Reshaping a minibinder for a WGR domain-containing protein

The target was a WGR domain-containing protein from Candidatus Competibacteraceae.

Target sequence: MSEWQISLIFQDDKSNKFWRARCIGNSLEVNFGRIGTQGQSQTKRYDSLEDAANELQKQAREKMKKGYVDGDGGPNEATAAPADAESASAAPAPAQCALTLTMGERRLELRLSVEGNALHTHSTEHYPNPEAAEAAFAQVRAALEADGYRPR

Starting binder: SLIRMIRRALEAIEEALEALEEIEPEEIVRYEAEDGSYIEIRRRDGEYRFNLGPGPEARMEADSPELAGRALELLYRMLERMLREELAQ

The predicted pose of the binder on its target:
């Protein structure tokens, strides 16, 4: 794992936040948030490592113009400490996604969530009548079998 | 027609998937057609939203670009199945 190449903090009466970044391959990873929390991470891919590094420096300069200074405010793998003491705000969690589609009498609902290293997918398709739902089931079964799935 | 609604939704999802890869923080991308139909993709504070309307009507909220992309891909496949079913009638 690469170390963070730039690590900044901004603290005043109303602010207590960090910003840190690194290049991994051709990608720029940025992690930011309130000091002591996991924060948010974003990764963007570039055509080359040089492009990612230029963007890293550009963003760092903009943060320093706003008053960020060198500082280590992100969650720290080495600083054991009671990082979990403030986990009171971290409890929630989970990356989630909810999606609905309405189309006449048809309705589709999807929910995705990540739990550990598992992606949970839950979907519901609403049909105007049971016969339509059974026909859709047959179509899904046939498509899965065509893709190599086998019934057991 | 149902077939037109499905095709429009498929096209909207394709555009949303492309926009999702390029959308900047705090950006809103909106497309609006002459008939009043629209697609909106929004990124704010790490949250991704997609809206489509007025017919068909869809809404998505996702906490990461990966989940957003996966949900849209799943919806695309469900709609393709529906389109094949409608065309086979």
């Amino acid at each position: 794992m690469s170390e963070w190449q730039i690590s900044l903090i901004f603290q005043d009466d109303k602010s207590n936040k960090f910003w840190r970044a690194r290049c991994i391959g051709n990608s720029l990873e940025v992690n930011f948030g309130r000091i002591g929390t996991q924060g948010q991470s974003q990764t963007k891919r570039y055509d080359s490592l040089e492009d990612a590094a230029n963007e890293l420096q550009k963003q760092a300069r903009e943060k320093m113009k706003k008053g960020y200074v060198d500082g280590d405010g992100g969650p720290n793998e080495a600083t054991a400490a009671p990082a979990d003491a403030e986990s009171a705000s971290a409890a929630p969690a989970p990356a989630q996604c909810a999606l609905t589609l309405t189309m006449g009498e048809r309705r589709l609902e999807l929910r995705l969530s990540v739990e550990g290293n598992a992606l949970h997918t839950h979907s519901t398709e609403h049909y105007p009548n049971p016969e339509a739902a059974e026909a859709a089931f047959a179509q899904v079964r046939a498509a899965l079998e065509a893709d190599g799935y086998r019934p057991r | 027609s149902l077939i037109r609604m499905i095709r429009r939704a498929l096209e909207a999802i394709e555009e949303a998937l492309e926009a999702l890869e390029e959308i900047e923080p705090e950006e809103i991308v909106r497309y609006e057609a002459e008939d009043g139909s629209y697609i909106e993709i929004r990124r704010r504070d790490g949250e991704y939203r997609f809206n489509l309307g007025p017919g068909p009507e869809a809404r998505m909220e996702a906490d990461s670009p990966e989940l957003a992309g996966r949900a849209l891909e799943l919806l695309y496949r469900m709609l393709e199945r529906m389109l094949r079913e409608e065309l086979a009638q």

All the structures and binding effects described here came from computation, not from measurement.

Under R43->H + G46->P, predicted binding was about the same, so the starting design remained the current lead. Neither binder position, one in a strand and one in a loop, held steady contact with the target before or after. The pose did shift: binder L2 and M82 left the target's M103, and binder E86 formed a salt bridge with target R106. The gains and losses may have cancelled.

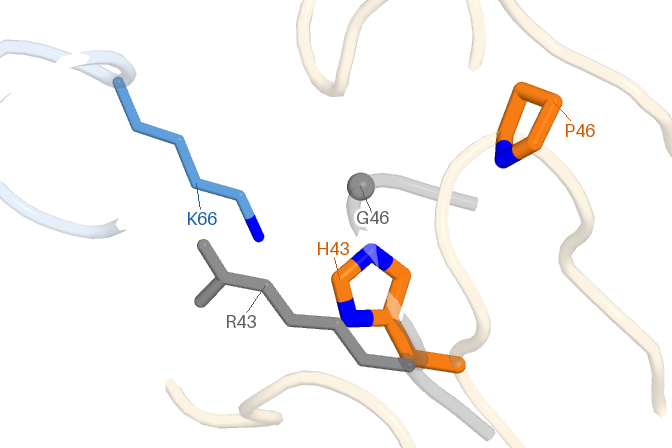
R43->H + G46->P near target K66, with old side chains in gray, new ones in orange and target residues in blue. These views use one predicted model apiece and draw its polar contacts as dashes; the text counts only contacts that most of the models share.

Next came E57->G + M78->R, predicted to be far looser than the current lead, and set aside. In the binder's fourth strand, glycine kept the backbone hydrogen bond to target T102. In its second helix, arginine gained a salt bridge to target E125 and still touched L108, but lost L110. A charge beside those leucines may have been costly, as may a flexible glycine in a pairing strand.

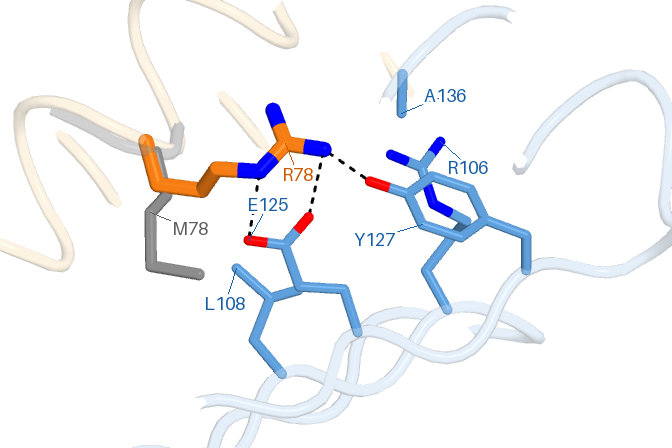
M78->R among target R106, L108, E125 and Y127.

The D63->N + M78->V variant was predicted to bind better, and became the current lead. In the loop after the fourth strand, asparagine kept aspartate's hydrogen bonds to the target's Q96 backbone and added one to P94, plausibly because its amide can donate as well as accept. Valine kept only target L108 of methionine's partners, while binder L67 reached target V114. Position 78 apparently did not need a long side chain, though neither swap could be credited alone.

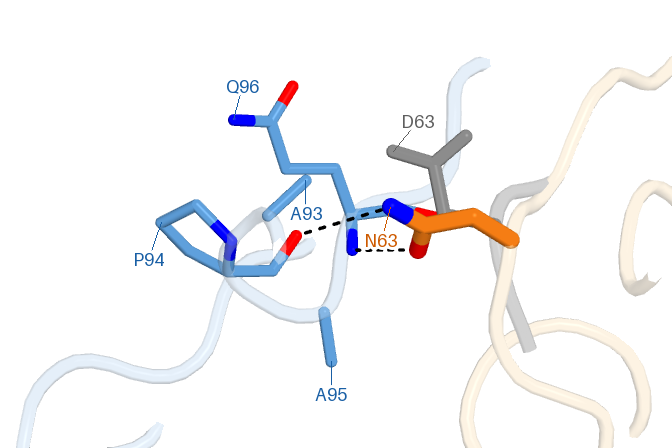
D63->N beside target A93, P94, A95 and Q96.

For E66->D + R70->K, the predicted call was little change, and the current lead stood. Both swaps preserved charge in the binder's second helix. Position 66 gave up a marginal touch on target Q40, while lysine leaned on target L119 where arginine had leaned on L112. Either long side chain could apparently lay its carbons against a leucine.

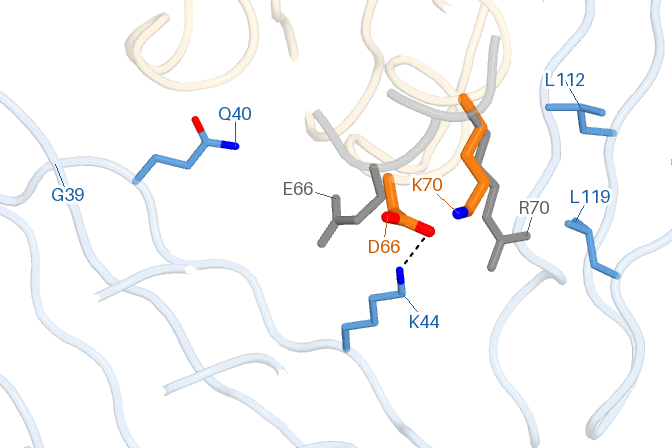
E66->D + R70->K with target Q40, K44, L112 and L119.

With M60->L + N63->S in place, the binder was predicted to bind worse, and both swaps were dropped. In the fourth strand, leucine kept target L99 but lost C97. Serine held the hydrogen bonds to target Q96 but lost P94 and A95. The pose shifted, and binder L67 left target V114. Shorter reach at either position could explain the setback.

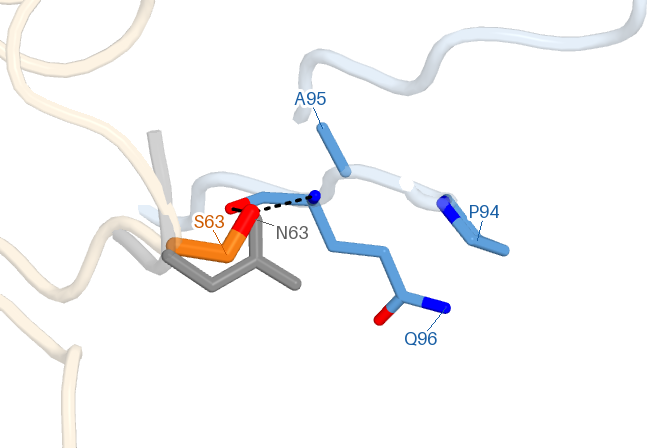
N63->S beside target P94, A95 and Q96.

The computed verdict on L20->Y + R70->G was an impaired binder, so the current lead stayed. Position 20, in the first helix, had only grazed target F32 and Q42, and tyrosine found no steady partner. Glycine lost arginine's contact with target L112 and, unlike the earlier lysine, found no substitute. That loss, or glycine's tendency to loosen helices, may have contributed.

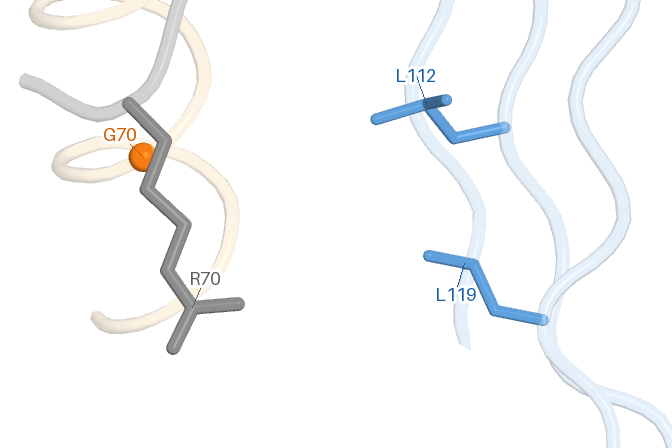
R70->G near target L112 and L119.

Under L67->E + L79->G, predicted binding was far worse, and the variant was discarded. Both leucines belonged to the binder's second helix: L67 had nestled among target A95, Q96, C97, L112 and V114, and L79 against L101. The variant could not be placed on the target with confidence, so its contacts were unknown. Adding charge at one greasy site and stripping the side chain from another probably undermined the interface.

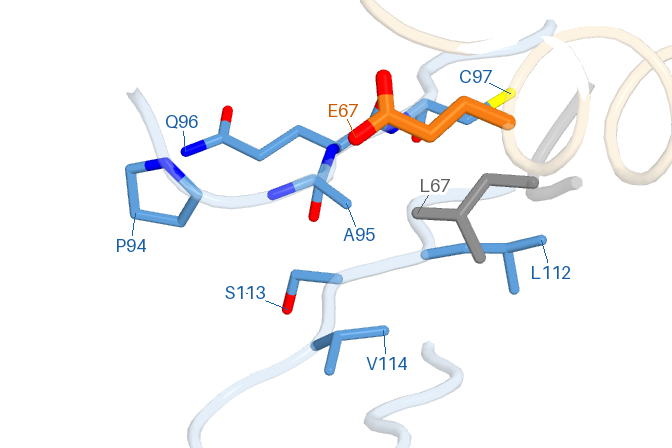
L67->E laid onto the earlier pose, with target A95, C97, L112 and V114.

Then came A9->V, modelled as tighter than the current lead, which it replaced. Alanine in the binder's first helix had made no steady contact, whereas valine reached target L101. Nearby, binder M5 regained target M103, though a few other contacts faded. Because this swap came alone, the gain was its own, most likely from extra nonpolar bulk against that leucine.

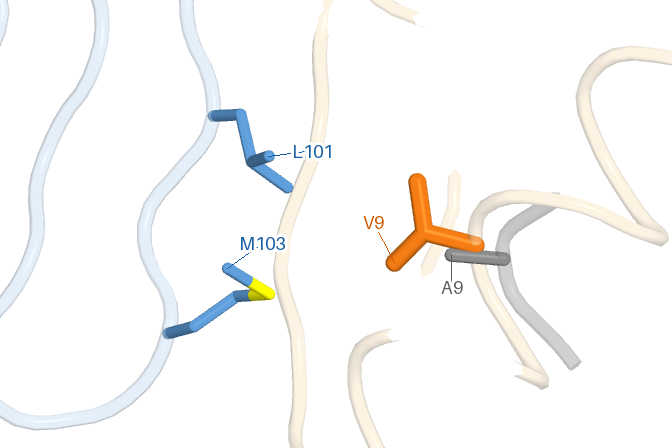
A9->V beside target L101 and M103.

The R49->M variant was expected to bind about as well, and was not kept. Neither side chain at this position in the binder's third strand held onto the target, which may be why removing the charge mattered so little.

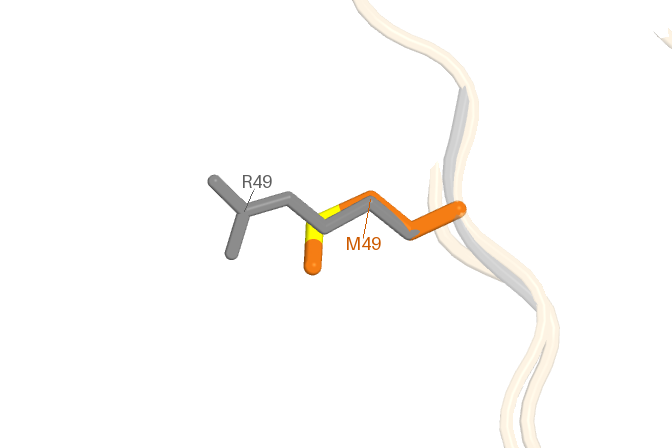
R49->M, with no target residue close enough to be drawn.

For A62->Q, the predicted call was sharply reduced binding, and alanine stayed. Both residues touched target C97 from the end of the binder's fourth strand. Binder R70 lost target L112, while binder P56 regained M103. Those small changes hardly explained so large a drop, but a longer, polar side chain may have fitted poorly where the strands met.

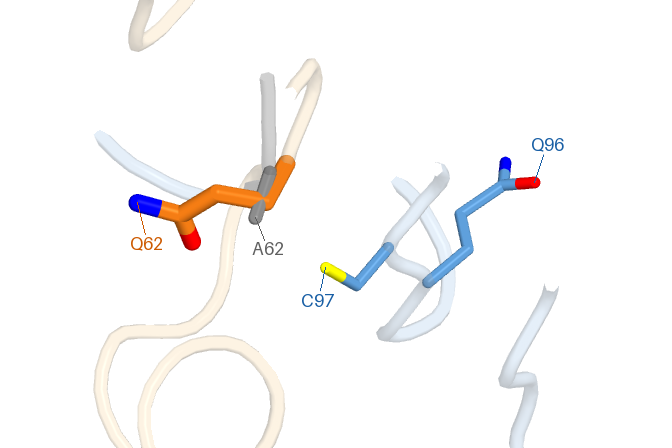
A62->Q beside target Q96 and C97.

With M5->R + E26->I in place, the binder was expected to bind far worse, and the current lead was kept. Position 26, in the first strand, had no steady target contact either way. Arginine in the first helix still touched target M103, but the pose shifted and binder V9 and A58 both lost target L101. The new charge may have disturbed this hydrophobic cluster, although an indirect effect of isoleucine could not be excluded.

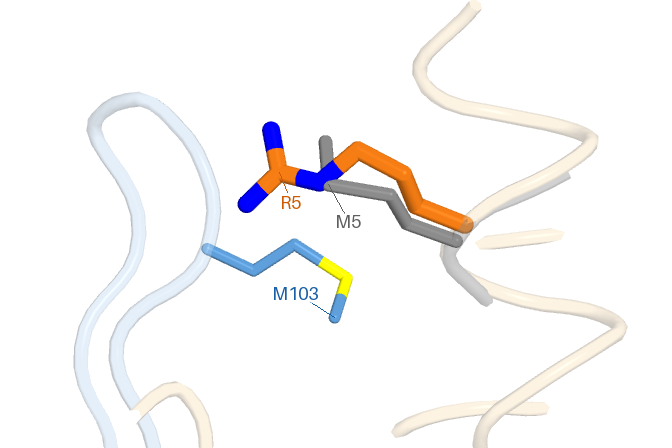
M5->R against target M103.

The computed verdict on R59->E + E85->M was an improved binder, which became the current lead. Position 59, in the fourth strand, kept its backbone hydrogen bond to target T100 despite the charge reversal. Late in the second helix, methionine gave up glutamate's hydrogen bond to target Q139 but lay against A135, A136 and Q139. Covering those helical alanines seemed the likelier benefit, though the swaps were not separated.

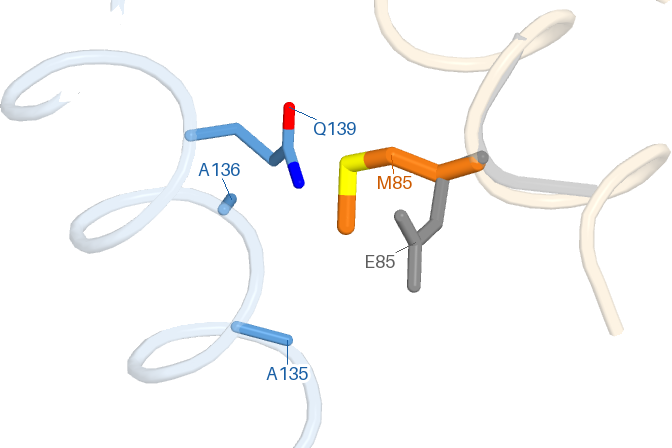
E85->M against target A135, A136 and Q139.

Under E59->V, predicted binding was essentially unaffected, and glutamate stayed. Valine made the same backbone hydrogen bond to target T100 as glutamate and arginine had. This suggested that the binder's main chain did the work here, with no need for a negative charge.

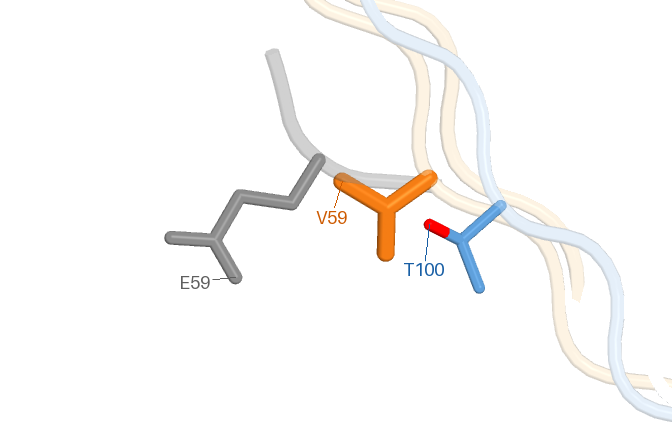
E59->V opposite target T100.

Next was E86->W, predicted to be looser than the current lead, and not adopted. Glutamate near the end of the binder's second helix had formed a salt bridge with target R106. Tryptophan only brushed that arginine, and binder L79 lost target M103. Here, a complementary charge apparently served better than aromatic bulk.

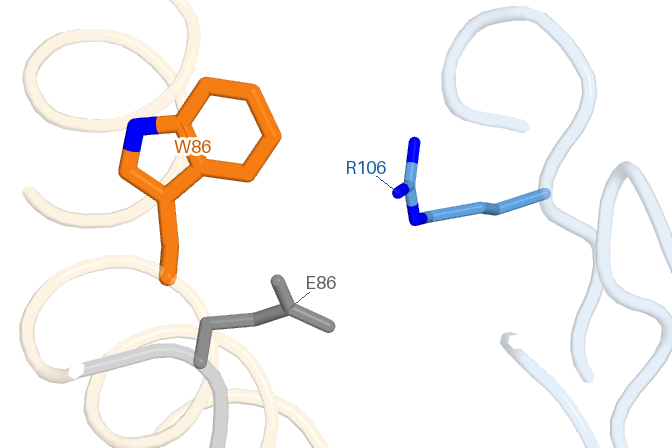
E86->W beside target R106.

The E66->H + L72->Y variant was predicted to be far less able to bind, and was rejected. In the binder's second helix, E66 had lacked a steady target partner and L72 had only skimmed target L99. No reliable placement emerged for the variant, so contacts could not explain the result. Tyrosine may have crowded the binder's core or the interface, but that was conjecture.

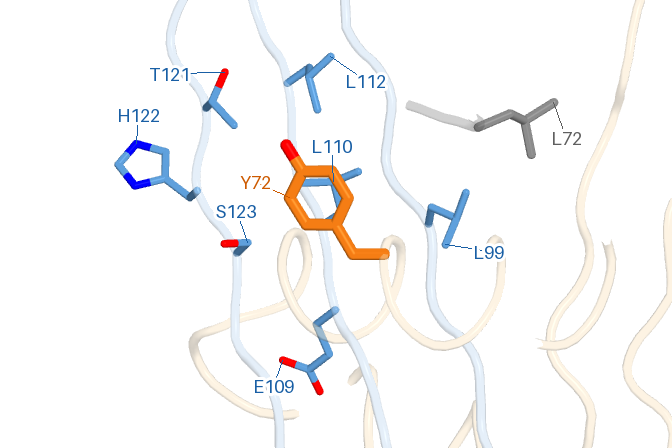
L72->Y laid onto the earlier pose, with target L99, L110, L112 and T121.

The best design overall carried A9->V + R59->E + D63->N + M78->V + E85->M. It was predicted to bind far better than the starting design, with a confidently modelled interface.

Final binder: SLIRMIRRVLEAIEEALEALEEIEPEEIVRYEAEDGSYIEIRRRDGEYRFNLGPGPEAEMEANSPELAGRALELLYRVLERMLRMELAQ

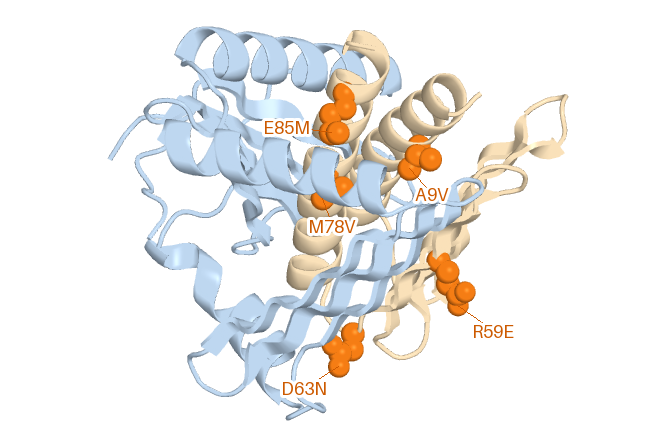
The final complex, with the target in pale blue, the binder in pale orange and side chains that differ from the start as orange spheres.

So what did this target want? The predictions favored a binder strand paired with the target's own, with the backbones of positions 57, 59, 61 and 63 bonded to target T102, T100, A98 and Q96. Position 59 accepted glutamate or valine, while the best design had methionine at 60, a small alanine at 62 and asparagine at 63.

Around that strand, the predictions favored nonpolar cover: binder M5, V9 and L79 over target L101 and M103; L67, L74, L75 and V78 across the neighbouring target leucines; and M85 on the target's helix. A long arginine or lysine suited position 70. Charges fitted at the rim, where binder E86 met target R106, R81 met E125, and E18 and E22 met K66 and K63.

The predictions argued against glutamine at 62 and tryptophan at 86. With less certainty, since these swaps came in pairs, they also argued against charges at 5, 67 or 78, glycine at 57, 70 or 79, and tyrosine at 72.